# Designing a nanobody against an HPr protein

The target is the PTS HPr component phosphorylation site protein from Oscillospiraceae.

Target: MVTEYTAYKIRFTTVKEVQQFIRLANMVGYTIDLKQSHYCVNASSIVGIFALDLENEVIMFVPTEHEKNAEEMFAEFIIK

Starting nanobody and first reference, numbered sequentially: EVQLVESGGGLVQAGGSLRLSCVASGIIIDDDVLAWYRQPPGNERDWVATIYKDKTDYADSVKGRFTVSRDNAKNTLYLQMNSLEPEDTATYYCFDGYYEIWGQGTLVTVSS

Here is the predicted structure of the unmutated complex.
């Protein structure tokens, strides 16, 4: 079986928002991956996230079976 | 002094219910990312449930049986545990993700 993933565009405007995102990613029951260009990092890793260009859009990948929860929990970070 | 204090644990038969409380002092828990974890005897601490604002997430093993909630007026986090099973036996801890602090734990023992 292949796990399906749903992608969301996210953006951070402050360091406080990045910290809050990391807290949430560490406290949900599914794994979140972030991609930007050829970087792929685990969303629960502060070192990994700060390797990204946080002034620009990042793609958040969530297992599709958890997409409804992720849309609610991470709503403040998701851009349309 | 910042602390979280759990209460409400005890001995209960399988199929029973318990409600755990976690009272915060020295901080206001409004809008913090809050969670319950549990440590079964002789095992590692496992995630149980998270609440952020009015949104929740649950471990698969407790979905439909456990409900996390909070009462900001009482500065308290709750875990309602229904349809308890022997596998739910553990020390239950509350955790505040903003301050990164743990409570002392409250023991829940579920007998068959």

All structures and outcomes here are computed, and none has been checked by experiment.

## Design 1

Q: The nanobody's V33 touches target L24 and M27, Y52 hydrogen-bonds to target Q20 and E76, and Y98 rests on target R23. Would one expect V33T, Y52V and Y98R to weaken binding?

A: Yes, much weaker binding is anticipated, with no reliable pose. Valine probably cannot replace the ring's packing on target L24 and M73.

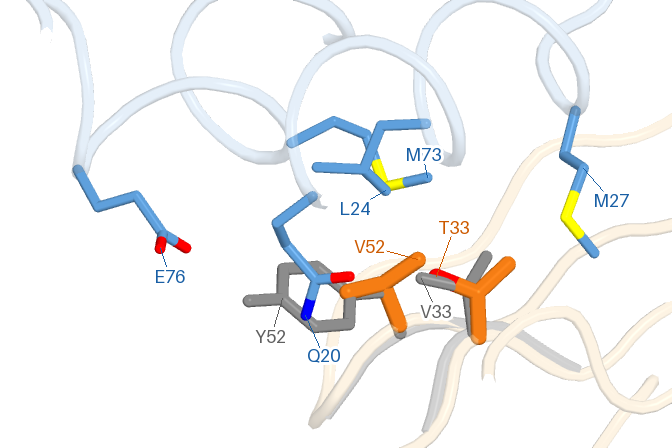
Y52V and V33T near target Q20, L24 and M27, with old side chains gray, new ones orange and target residues blue. Throughout, dashed lines are the polar contacts of just the one model drawn; some don't hold up in repeat predictions, and the text doesn't count them.

## Design 2

Q: A35 grazes target M27, K55 lies on target E72 and M73, and D57 hydrogen-bonds to target G29's backbone. What's the likely effect of A35F, K55E and D57H?

A: Likely a large loss, with no settled pose. Glutamate beside the acidic E72 may be repelled.

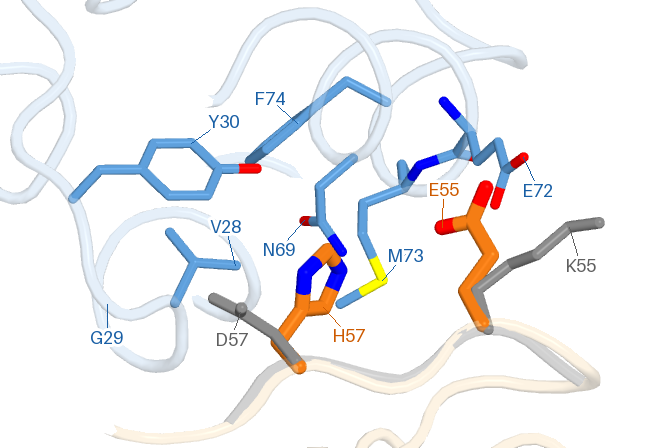
D57H and K55E near target G29, E72 and M73.

## Design 3

Q: T50, T56 and D57 hydrogen-bond to target M27, N69 and G29, respectively. Do T50V, T56H and D57Y undermine the reference?

A: Yes, severely, in the prediction. No convincing complex emerges, perhaps because valine lacks the hydroxyl that bonds to M27's backbone.

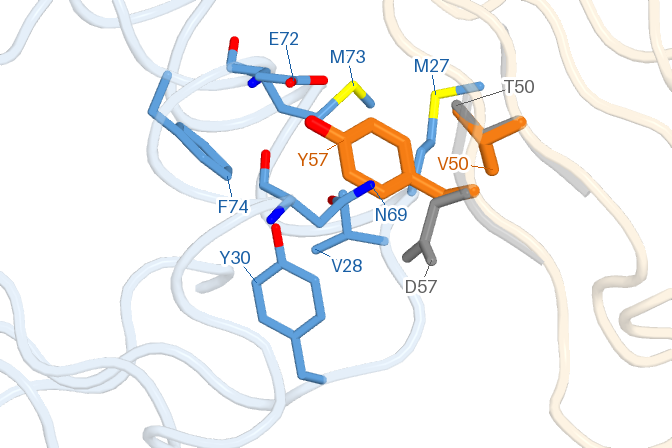
D57Y and T50V near target M27, V28 and N69.

## Design 4

Q: T50 and D57 bond to the target's M27–G29 loop, and Y52 covers target L24. With T50I, Y52N and D57F, does the nanobody hold on as well?

A: No, its predicted hold is far weaker and its placement uncertain. Neither isoleucine nor phenylalanine can make those side-chain hydrogen bonds.

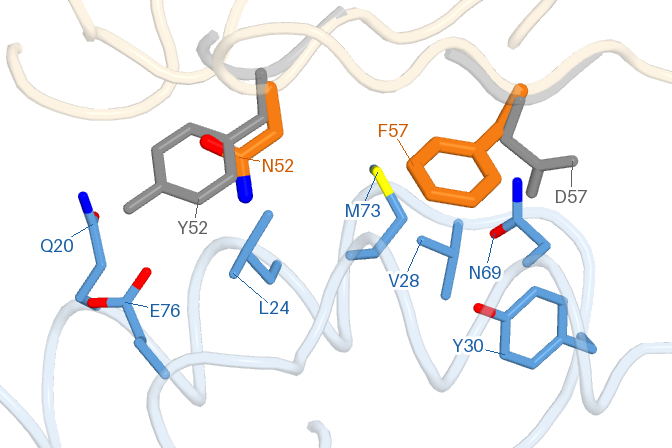
Y52N and D57F near target L24, V28 and N69.

## Design 5

Q: L34 brushes target M27, F95 presses against it, and T56's backbone bonds to target N69. Do L34I, T56Y and F95V push affinity up or down?

A: Sharply down, by prediction, with no dependable pose. Losing the phenylalanine ring may leave M27 poorly covered.

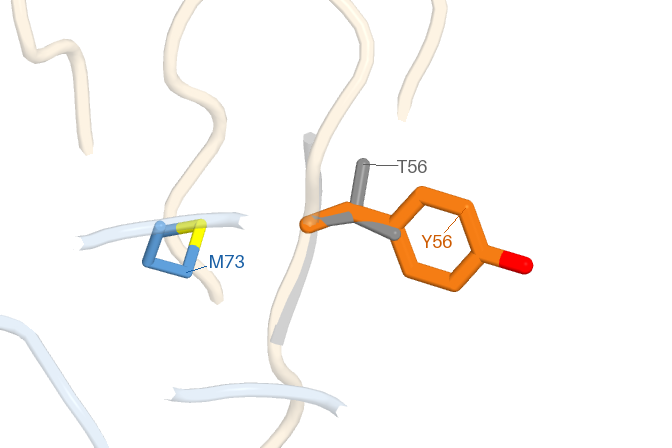
T56Y beside target M73.

## Design 6

Q: Y52 covers target L24, while the backbones of T56 and G97 bond to target N69 and R23. Should we anticipate weaker binding from Y52P, T56L and G97R?

A: Yes, far weaker binding is expected, and the pose is unresolved. Proline might distort CDR2, and arginine might clash with R23.

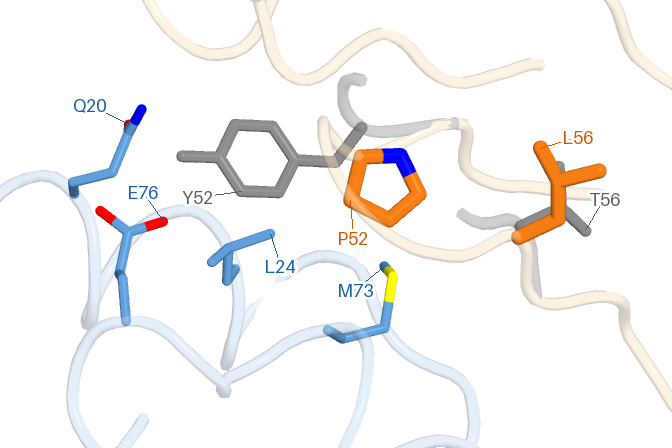
Y52P and T56L near target Q20, L24 and M73.

## Design 7

Q: D31 skims target Q20, V33 meets target L24 and M27, and D57 bonds to target G29. What are D31I, V33Y and D57M likely to do?

A: Likely a steep loss, without a trustworthy pose. Tyrosine may overfill position 33, and methionine lacks aspartate's bonding oxygens.

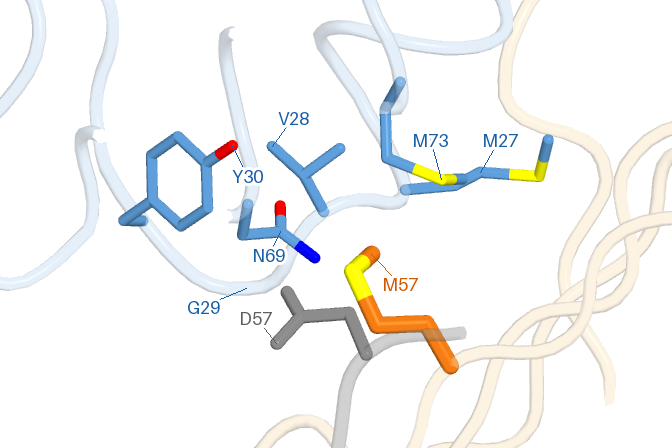
D57M near target V28, G29 and N69.

## Design 8

Q: Y52 sits on target L24, F95 on target M27, and G97 bonds to target R23. Do Y52V, F95Y and G97Y undercut the reference?

A: Yes, heavily, as modelled. No clear pose forms, plausibly because 52 loses its ring while 97 gains one it cannot fit.

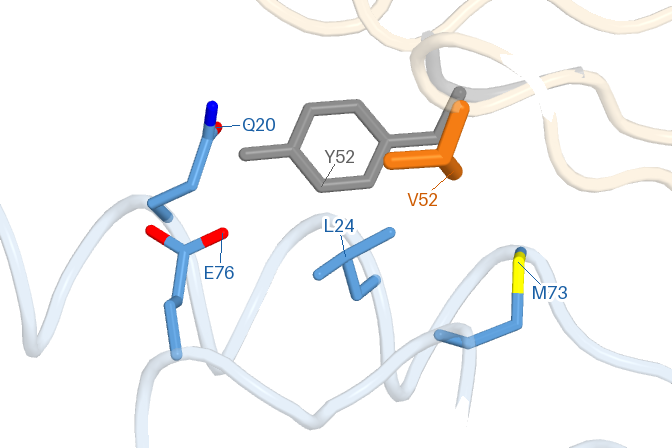
Y52V near target Q20, L24 and E76.

## Design 9

Q: D31 grazes target Q20, V33 contacts target L24 and M27, and T56's backbone bonds to target N69. Does the hold survive D31S, V33I and T56A?

A: Yes, and it is predicted to improve. I33 now also reaches target Q20 and R23, S31 still grazes Q20, and A56 keeps the backbone bond. Isoleucine's extra carbon may fill spare room, though its contribution is not isolated. This becomes the reference.

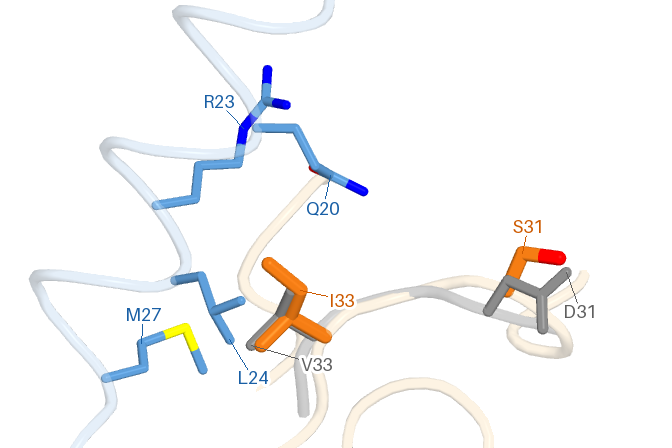
V33I and D31S near target Q20, R23, L24 and M27.

## Design 10

Q: I33 nestles against the target's Q20–L24 helix, T50 bonds to target M27, and G97 brushes target R23 and M27. Which way do I33W, T50V and G97V move affinity?

A: Far down, the model predicts, with no firm pose. Tryptophan may be too large, and T50's hydroxyl is gone again.

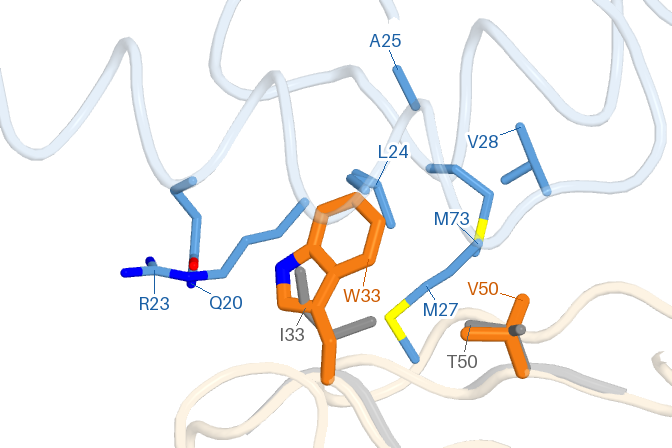
I33W and T50V near target R23, L24 and M27.

## Design 11

Q: L34 grazes target M27, F95 leans on it, and K55 lies across target E72 and M73. Would one expect L34V, K55S and F95L to bind less well?

A: Yes, weaker binding is anticipated. S55 keeps both contacts, but V34 loses steady contact and L95 only brushes M27. Thinner cover over M27 may be responsible, although the nanobody's W47 now touches it.

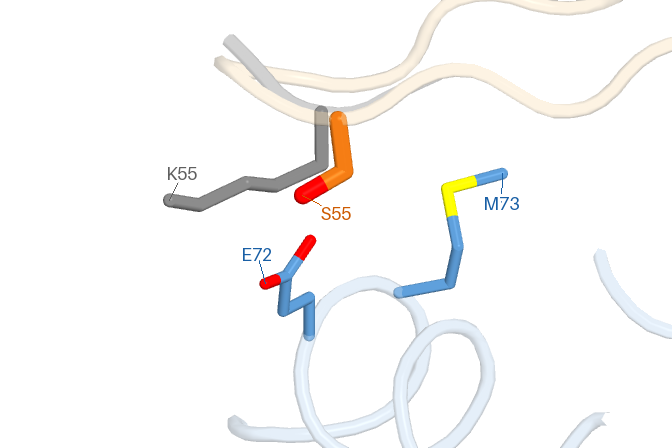
K55S beside target E72 and M73.

## Design 12

Q: I33 touches target L24 and M27, K55 target E72 and M73, and D57 target G29 and N69. What likely follows from I33D, K55W and D57Q?

A: Likely a major loss, with no credible pose. Burying aspartate's charge against leucine and methionine would be costly.

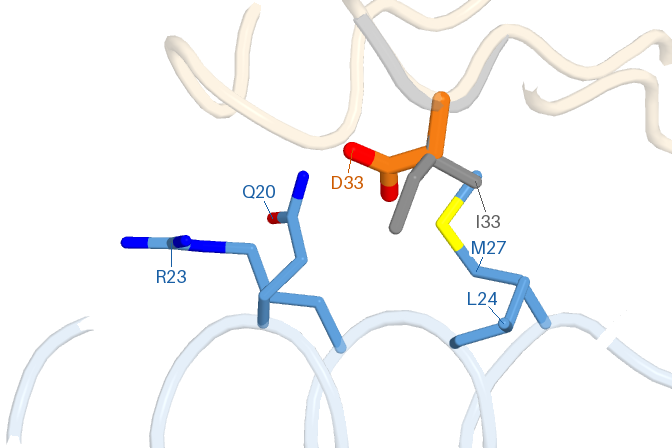
I33D near target R23, L24 and M27.

## Design 13

Q: Y52 bonds to target Q20 and E76, G97 skims target R23, and Y98 rests on it. Do Y52I, G97N and Y98F undermine the reference?

A: Yes, greatly, by prediction, and the pose is uncertain. Hydrophobicity without a ring seems insufficient at 52.

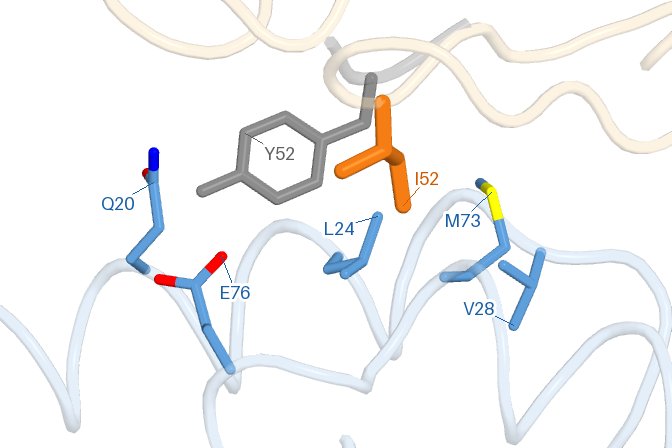
Y52I near target Q20, L24 and E76.

## Design 14

Q: Y52 bonds to target Q20 and E76, A56's backbone to target N69, and Y98 lies on target R23. With Y52W, A56K and Y98N, is the hold as good?

A: Yes, and even better in the prediction. W52 gives up tyrosine's hydrogen bonds but packs against target Q20, L24 and F77. N98 and S31's backbone now bond to Q20, and K56 keeps the N69 bond. Broader aromatic packing and the new bonds probably share the credit. This becomes the reference.

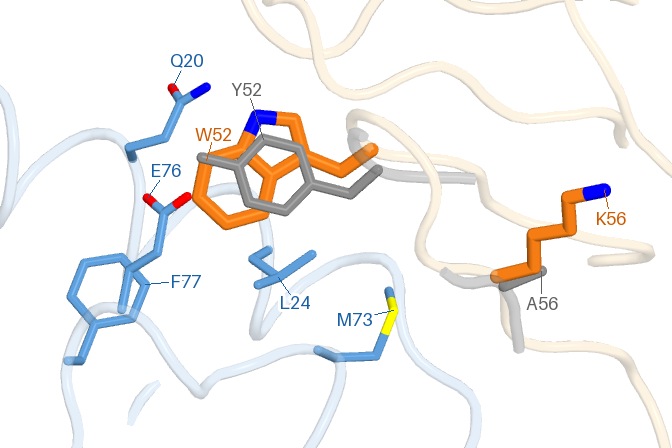
Y52W and A56K near target L24, E76 and F77.

## Design 15

Q: S31 and N98 bond to target Q20, and W52 reaches target F77. Do S31D, W52Y and N98D raise or lower affinity?

A: They lower predicted affinity. D98 forms a salt bridge with target R23 and Y52 bonds to target E76, but apparently neither repays the lost Q20 bonds and F77 contact.

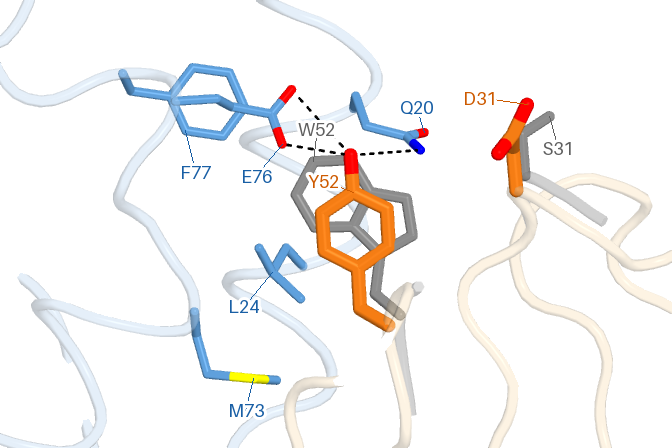
W52Y and S31D near target Q20, E76 and F77.

## Design 16

Q: I33 packs against target L24 and M27, K55 now pairs with target E76, and G97 brushes target R23. Should I33W, K55H and G97L weaken binding?

A: Yes, much weaker binding is predicted, without a reliable pose. Bulk at 33 and 97 may crowd the helix, and mostly neutral histidine pairs poorly with glutamate.

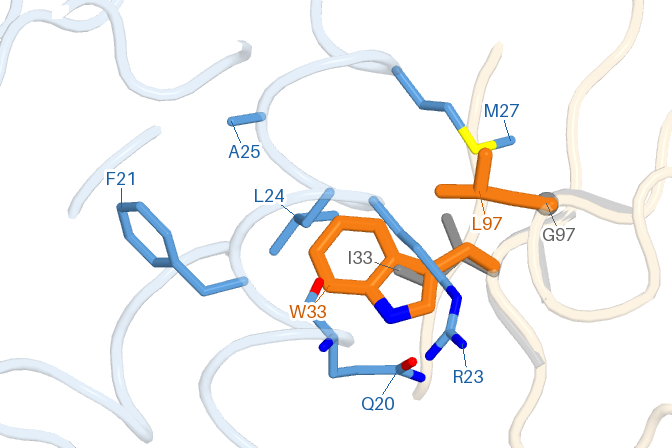
I33W and G97L near target R23, L24 and M27.

## Design 17

Q: L34 grazes target M27, W52 covers target L24 and F77, and K55 pairs with target E76. What's the likely effect of L34V, W52V and K55L?

A: Likely a large loss, with no settled pose. Removing both the ring and the charge probably explains it.

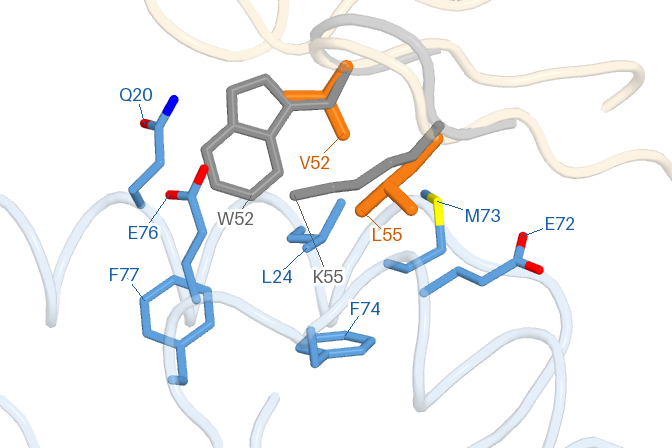
W52V and K55L near target L24, E76 and F77.

## What the target wants

Design 14 is the best overall, predicted to bind far better than the start through D31S, V33I, Y52W, T56K and Y98N.

Final nanobody: EVQLVESGGGLVQAGGSLRLSCVASGIIIDSDILAWYRQPPGNERDWVATIWKDKKDYADSVKGRFTVSRDNAKNTLYLQMNSLEPEDTATYYCFDGNYEIWGQGTLVTVSS

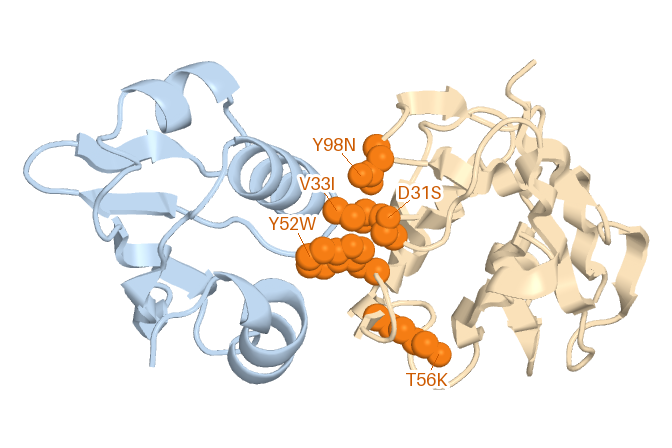
The final complex, with the target pale blue, the nanobody pale orange and changed side chains as orange spheres.

Mutations always came together, so each position's preference is an inference. The predictions favor hydrophobic cover over target L24, M27 and F77: isoleucine at nanobody position 33, tryptophan at 52 and phenylalanine at 95, with framework W47 on target V28 and G29.

Around this core they favor polar partners. T50 and D57 bond to the target loop's backbone, S31 and N98 to target Q20, and K53 and K55 pair with target E76. Position 56 bonds to target N69 through its backbone, whether threonine, alanine or lysine.

The predictions argue against a non-aromatic residue at 52, aromatic or polar residues at 33, replacing T50, K55, D57 or F95, and any side chain at G97.